# A nanobody against the Spo0A C-terminal domain

The starting design is a 120-residue nanobody (VHH) that sits across helices and neighbouring loops of its target, a sporulation initiation factor Spo0A C-terminal domain-containing protein from unclassified Oscillospiraceae. Every structure and outcome here is computed, and none is measured.

Target sequence: MTEKELLKKLGIWPNLSGYQYLLKGFELIRENSDYLQCVTKRLYPDIGKAYKARWPSVERAIRTCVISCWERGNRDFLNEMAGYPLRERPTVSEFFSIAWVYLCREEQKERNRKTGNSKDG

Starting design: QLQLVESGGGLVQAGGSLRLSCTASGFAFSMGWFRQGPGKEREFVASISAVGGSTYYADSVKGRFTISRDNAKNTLYLQMNSLKSEDTAVYYCAANTRLIPDPRTGFNYWGKGTRVTVSS

A model of the two together, with the target as the first chain:
Amino acid sequence: MTEKELLKKLGIWPNLSGYQYLLKGFELIRENSDYLQCVTKRLYPDIGKAYKARWPSVERAIRTCVISCWERGNRDFLNEMAGYPLRERPTVSEFFSIAWVYLCREEQKERNRKTGNSKDG
Amino acid sequence: QLQLVESGGGLVQAGGSLRLSCTASGFAFSMGWFRQGPGKEREFVASISAVGGSTYYADSVKGRFTISRDNAKNTLYLQMNSLKSEDTAVYYCAANTRLIPDPRTGFNYWGKGTRVTVSS
């Protein structure tokens, strides 16, 4: 499952201003997962550099995507990604962590299926 | 309802080693180990973040215990080396479902515990 496919399943579409920021965020995390520990000091500013935007505007645009997903999108898929029903809307930082771990887990399943090691489950 | 199941407890001689495991039913931000010795309050042992692997230890176990996790398996580990009689306790797996600034607090999901007994 790609980052674009994940966002589509969550109901986060390219017309939202934070869509491109989310894709860039995943790209940066893929290069260095330490971004997840330093979202305000590193992730948001580095996304902002790519789009000539200040980091508070980056955070707000991404937060709008998370709110849209939670209120109007596919909350059931977000719960599936977490593995249990979330009691509250995740923060942007929490959303990135949930989504990144899910993407990594899905990529591992895909690698196992292609190598014939799919007996894990 | 995040579920946590510990395993690996048992009887071990002082100076020995033991490895605890904890399997979670879903995603947790931080996971950790706490313990409760006879007649004592539950105390923090160690914790680890979901991504990036930041680890935190109580002073009493630093250098002897190693916490780790495997996010693909939703599994938390505690490698306990150089065990002392003071390490005798029920060890509890703990997790939280929100990012919490203090790595020693804010755990709201708990396992049933696994007993570790260190004999002289």

Numbering is sequential along each chain and follows no antibody scheme. In the binder's first complementarity-determining region (CDR1), Phe27 rests against target Ala82, Ser97, Ile98 and Val101, with backbone hydrogen bonds to Ala82 and Tyr84. Binder Phe29 lies against target Glu94, Ser97 and Ile98.

In CDR2, Val51 touches target Leu36 and makes a backbone hydrogen bond to target Gln37, which also hydrogen-bonds to binder Ser54. In CDR3, Thr97 meets target Tyr84, Arg98 forms salt bridges with target Glu88 and Glu94, and Leu99 lies over target Ser93 and Glu94. From the framework, Leu2 touches target Tyr84 and Asn71 touches target Val101.

Each candidate is made from the parent, the best design so far, and compared with it. All substitutions are in the binder.

## CDR1, CDR2 and the salt bridges

Candidate 1 changes glycine 52 to asparagine and arginine 98 to histidine. I'd call the pair a heavy loser for predicted binding. In the parent, Gly52 grazes target Asp34 and Gln37, while Arg98 pairs with the target glutamates. The candidate has no reliable pose, so its contacts are unknown. Histidine is shorter than arginine and mostly uncharged, which could cost the salt bridges, but either substitution may be responsible.

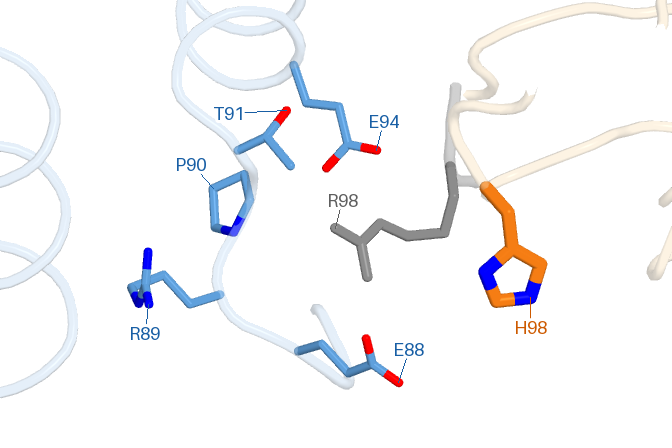
Arginine 98 to histidine, overlaid on the parent's pose near target Glu88 and Glu94, with the old side chain gray, the new one orange and target residues blue. The close-ups each come from a single predicted structure, whose polar contacts are dashed; some don't hold up in repeat predictions, and the text doesn't count them.

Candidate 2 changes phenylalanine 27 to tyrosine. What this does, basically, is reduce predicted binding sharply. The parent's ring lies against target Ala82, Ser97, Ile98 and Val101, a largely nonpolar patch, whereas the candidate cannot be placed with confidence. Tyrosine adds only a hydroxyl, so the patch may lack either room or a hydrogen-bonding partner for it.

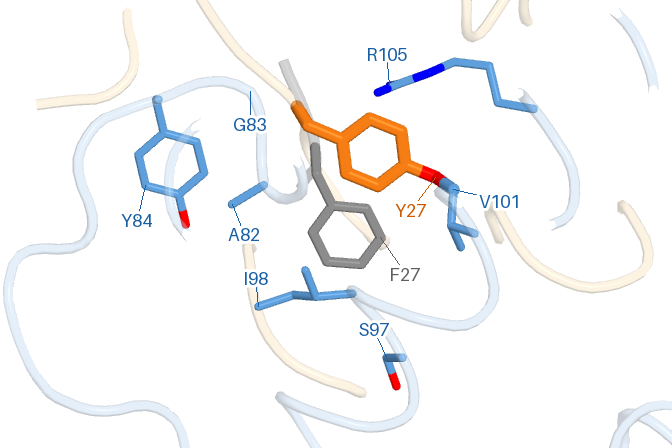
Phenylalanine 27 to tyrosine, beside target Ala82, Ser97, Ile98 and Val101.

With serine 49 to arginine and glycine 52 to aspartate, candidate 3 is expected to bind less well than the parent. Both original residues brush target Gln37, and no dependable pose emerges for their replacements. Arginine may be too bulky, or aspartate may be repelled by target Asp34. The pair does not separate these possibilities.

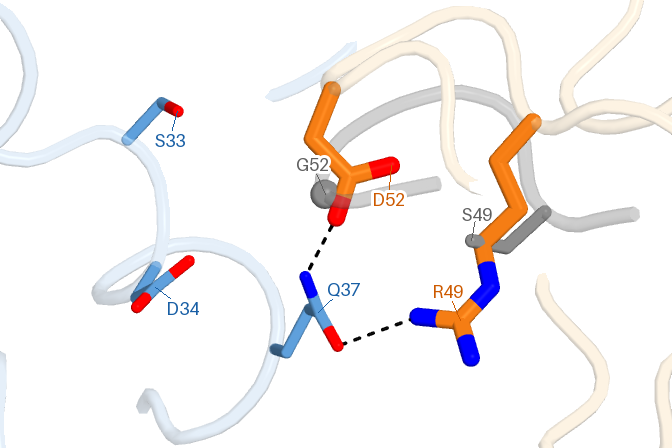
Serine 49 to arginine and glycine 52 to aspartate, near target Ser33, Asp34 and Gln37.

Introducing phenylalanine 27 to threonine, in candidate 4, greatly lowers predicted affinity. The binder's position on the target becomes uncertain. A short, partly polar side chain probably cannot span the surface that the ring covers between target Ala82 and Val101.

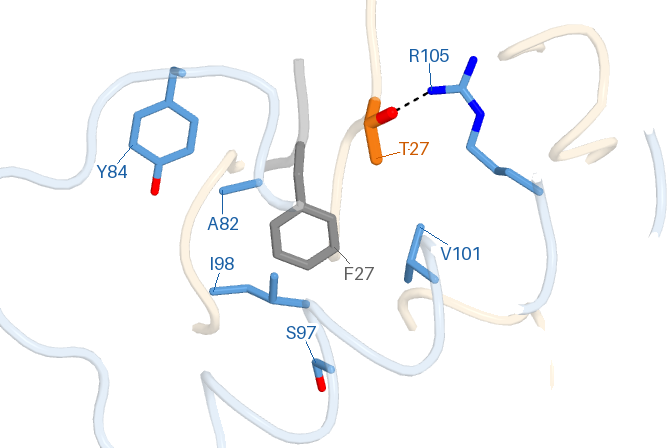
Phenylalanine 27 to threonine, with target Ala82, Tyr84, Ile98 and Val101.

Candidate 5 combines phenylalanine 27 to valine with phenylalanine 29 to asparagine. I'd call it a loser for modelled binding, by a wide margin. Both rings that meet target Ser97 and Ile98 are removed, and no trustworthy pose remains. Valine is nonpolar but small, and asparagine is polar, so lost hydrophobic contact is a plausible cause, though the share of each is unknown.

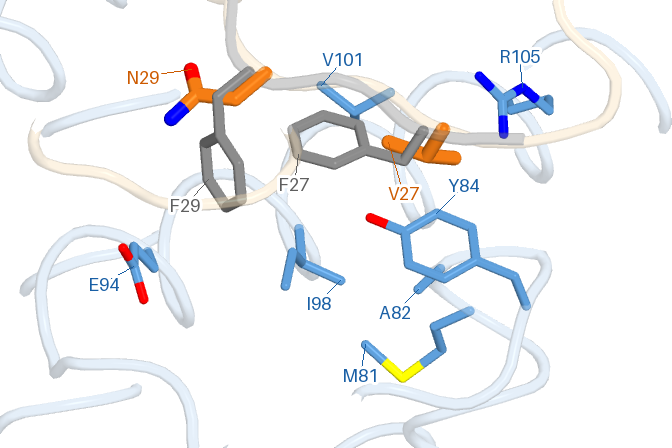
Phenylalanine 27 to valine and phenylalanine 29 to asparagine, overlaid on the parent's pose near target Ala82, Glu94, Ile98 and Val101.

## CDR3 and the target's Tyr84 and Glu94

Candidate 6 changes threonine 97 to methionine. Its basic effect is a steep fall in predicted binding. Binder Thr97 sits against target Tyr84, but the methionine variant has no convincing placement. Because that tyrosine also meets binder Leu2 and Phe27, there may be little space for a longer side chain.

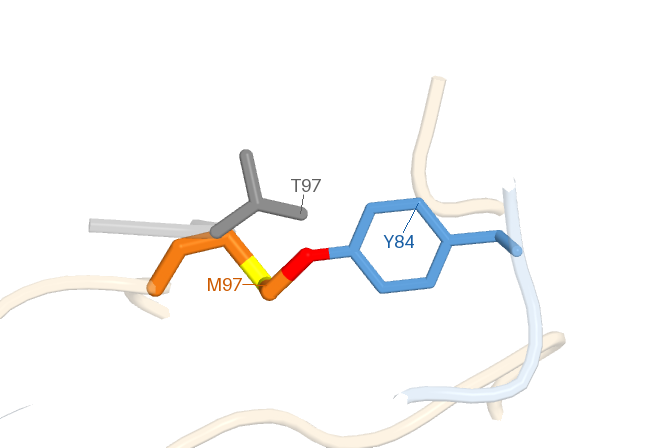
Threonine 97 to methionine, beside target Tyr84.

Once leucine 99 is changed to asparagine, in candidate 7, binding is expected to increase relative to the parent. Like leucine, Asn99 lies against target Glu94 and makes a backbone hydrogen bond to it, but the contact with target Ser93 is gone. An amide may suit this polar, charged surface better than a hydrocarbon does, even while touching less of it. This candidate becomes the parent.

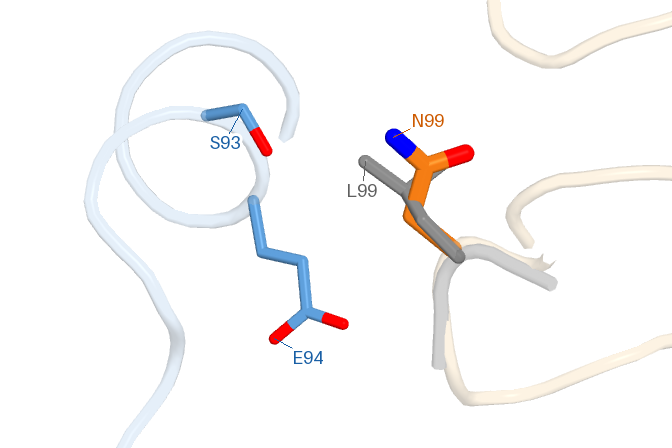
Leucine 99 to asparagine, beside target Ser93 and Glu94.

## The edges of CDR2 and CDR1

Introducing serine 49 to asparagine and serine 54 to valine, in candidate 8, lowers computed affinity. In this parent, both serines only skim target Gln37. Binder Asn49 now presses against that glutamine and hydrogen-bonds to it, while Val54 stays marginal. These contacts do not explain the decline, and they show that gaining a hydrogen bond need not improve a design.

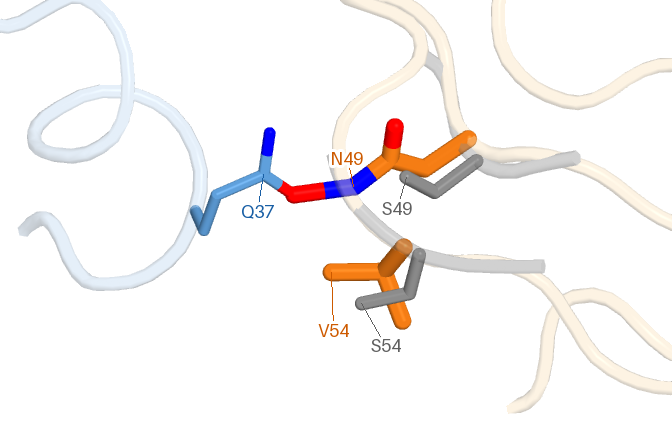
Serine 49 to asparagine and serine 54 to valine, around target Gln37.

Candidate 9 changes serine 30 to glycine, which I'd call neutral for predicted binding. Neither residue keeps a steady contact with the target, consistent with the lack of effect. The parent is retained.

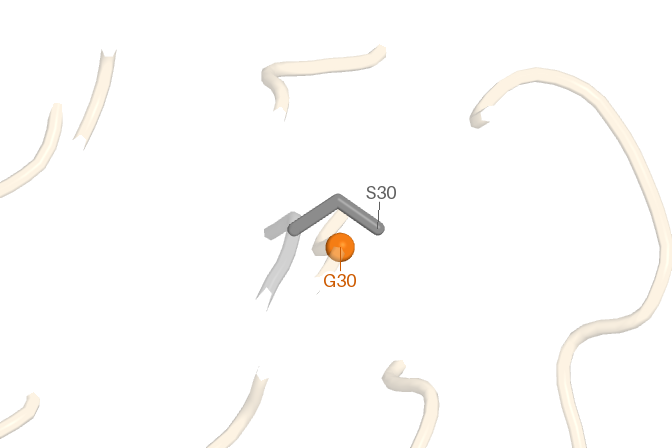
Serine 30 to glycine, with no target residue close enough to draw.

## CDR1 and CDR3 across the target's loop and helix

Candidate 10 changes glycine 26 to arginine and asparagine 99 to glycine. What the pair does is reduce modelled binding severely. In the parent, Gly26 grazes target Ala82, Gly83 and Tyr84, and Asn99 engages target Glu94. The candidate's pose is unresolved. Arginine could crowd the target's loop, and glycine could loosen CDR3, but neither is tested alone.

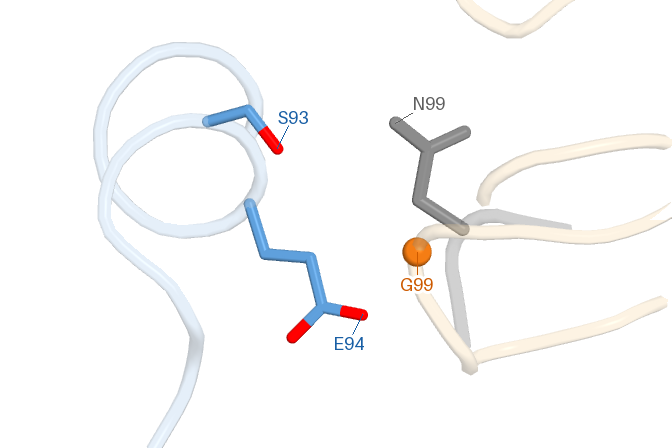
Asparagine 99 to glycine, overlaid on the parent's pose beside target Ser93 and Glu94.

With arginine 98 changed to tryptophan, in candidate 11, binding is expected to fall far below the parent's. The salt bridges to target Glu88 and Glu94 give way to contact with target Arg87, and the pose shifts. Binder Leu2 leaves target Tyr84, binder Phe29 leaves target Ile98, and binder Val51 moves from target Leu36 to Ser93. The charge pairing therefore seems to help position the whole nanobody, which would also fit the earlier histidine result.

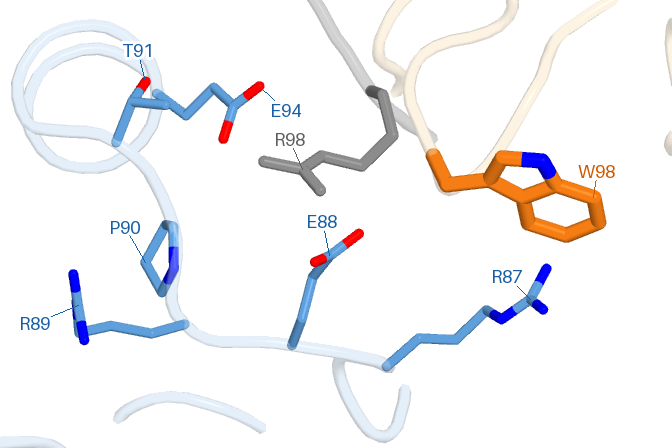
Arginine 98 to tryptophan, with target Arg87, Glu88 and Glu94.

Introducing phenylalanine 27 to asparagine, in candidate 12, lowers predicted affinity drastically. No pose is secure enough to show new contacts. A small polar amide is probably a poor match for target Ile98 and Val101, which the ring covers in the parent.

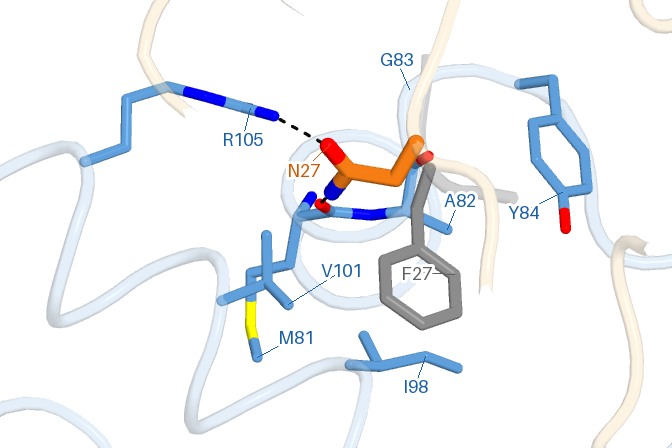
Phenylalanine 27 to asparagine, near target Ala82, Tyr84, Ile98 and Val101.

Candidate 13 repeats phenylalanine 27 to threonine, now in the parent carrying Asn99. I'd again call it a heavy loser for predicted binding. The ring's contacts are removed and the pose is once more uncertain, so the gain in CDR3 apparently cannot compensate.

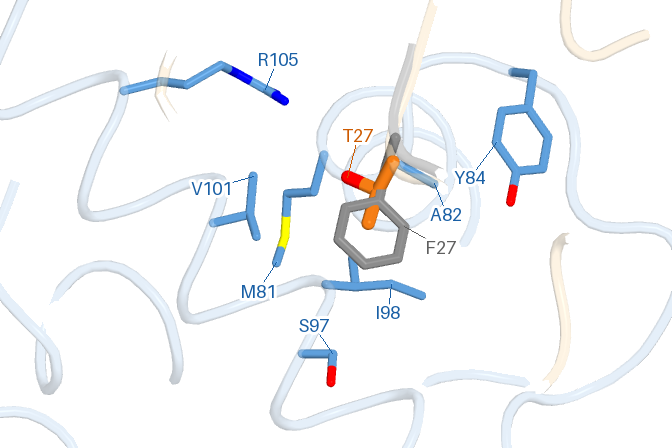
Phenylalanine 27 to threonine, near target Met81, Ala82, Ile98 and Val101.

## The periphery of the interface

Candidate 14 changes tyrosine 109 to proline. What this does, basically, is boost predicted binding. Binder Tyr109, at the end of CDR3, only brushes target Arg87, and proline makes no lasting contact, so the contacts do not account for the gain. Proline restricts the backbone and might favor a useful loop shape. The candidate becomes the parent, carrying Asn99 and Pro109.

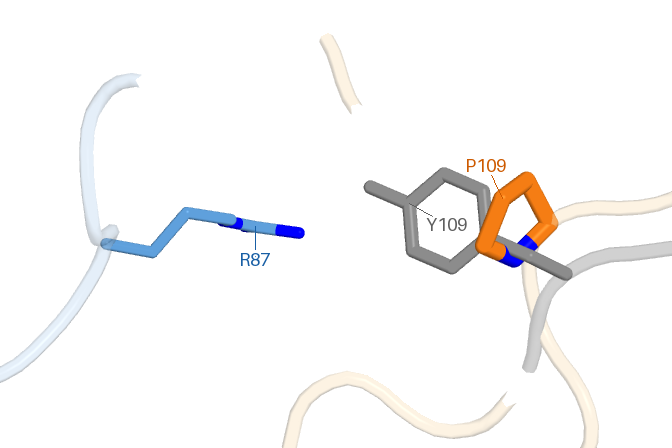
Tyrosine 109 to proline, near target Arg87.

Once serine 30 to glycine and isoleucine 100 to arginine are combined, in candidate 15, binding is expected to rise above the parent's. Neither position touches the target steadily before or after, leaving the gain unexplained by contacts. Arginine may complement the acidic surface facing CDR3. Gly30 alone is neutral in an earlier parent, which points toward Arg100, but a joint effect remains possible. Both substitutions are carried forward.

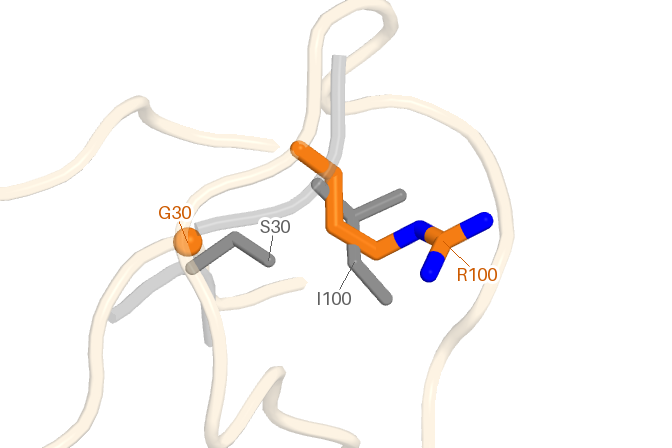
Serine 30 to glycine and isoleucine 100 to arginine, with no target residue near enough to draw.

## CDR2 and the target's Leu36 and Gln37

Introducing serine 49 to leucine, in candidate 16, greatly lowers modelled affinity. In the current parent, Ser49 hydrogen-bonds to target Gln37, whereas leucine makes no stable contact. Elsewhere, binder Asn71 loses target Val101, and binder Asn74 gains a hydrogen bond to target Arg105. The lost bond to Gln37 may matter, but size may too, since the earlier pair containing Asn49 makes such a bond and still fares worse.

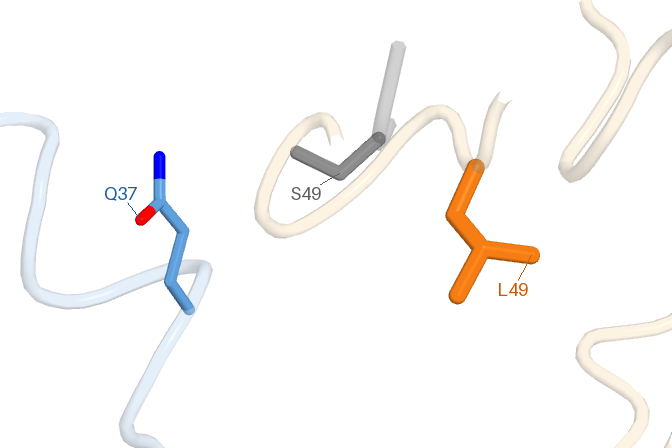
Serine 49 to leucine, beside target Gln37.

Candidate 17 changes valine 51 to isoleucine, and I'd call it neutral for computed binding. Both branched, nonpolar side chains rest on target Leu36, so the extra carbon seems to be tolerated without adding anything. The parent keeps valine.

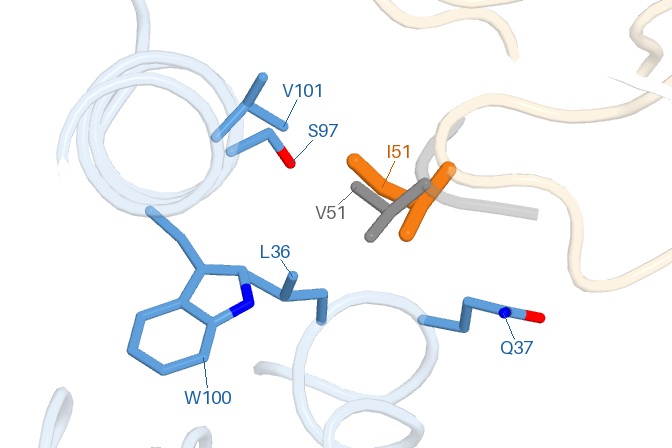
Valine 51 to isoleucine, with target Leu36, Gln37 and Trp100.

## CDR1 beside the target's Gly83

Candidate 18 changes glycine 26 to valine. In essence, this cuts predicted binding sharply. Where glycine skims the surface, valine presses on target Gly83 and Tyr84, and the pose shifts. Binder Phe27 loses its packing and backbone hydrogen bond with target Ala82, and binder Leu2 loses target Tyr84. Binder Phe29 now reaches target Tyr84 and Leu86, and binder Val51 reaches target Glu94. The added bulk, or the loss of glycine's backbone freedom, probably unseats CDR1. The parent stands.

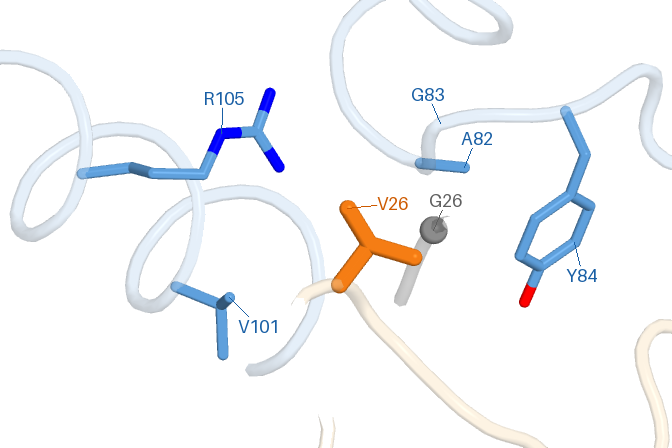
Glycine 26 to valine, beside target Ala82, Gly83 and Tyr84.

## The whole interface

The best design is candidate 15, which is predicted to bind far better than the starting design and has a confidently modelled interface. It carries serine 30 to glycine, leucine 99 to asparagine, isoleucine 100 to arginine and tyrosine 109 to proline.

Final design: QLQLVESGGGLVQAGGSLRLSCTASGFAFGMGWFRQGPGKEREFVASISAVGGSTYYADSVKGRFTISRDNAKNTLYLQMNSLKSEDTAVYYCAANTRNRPDPRTGFNPWGKGTRVTVSS

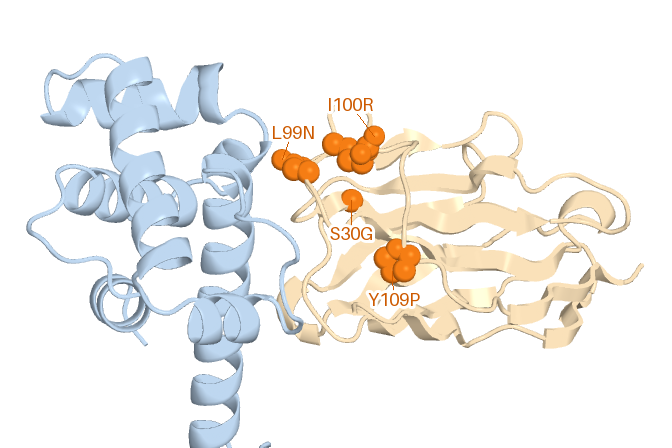
The final complex, with the target pale blue, the binder pale orange and the side chains that differ from the start as orange spheres.

Against this target, the predictions favor a binder with an aromatic centre beside a positive charge. Binder Phe27 covers the patch around target Ala82, Ile98 and Val101, and Arg98 pairs with target Glu88 and Glu94. Binder Phe29 extends the aromatic contact, though it is never changed alone. Around these, the favored binder has glycine at 26, a small hydrogen-bonding serine at 49, valine or isoleucine at 51, a compact threonine at 97 and a polar asparagine at 99. Away from direct contact, it has Pro109, and Arg100 together with Gly30.

The predictions argue against shrinking the ring at binder position 27 or adding a hydroxyl to it, giving up the charge at 98, and placing bulkier side chains at 26, 49 or 97. They favor preserving the central contacts and making changes in the surrounding parts of CDR3.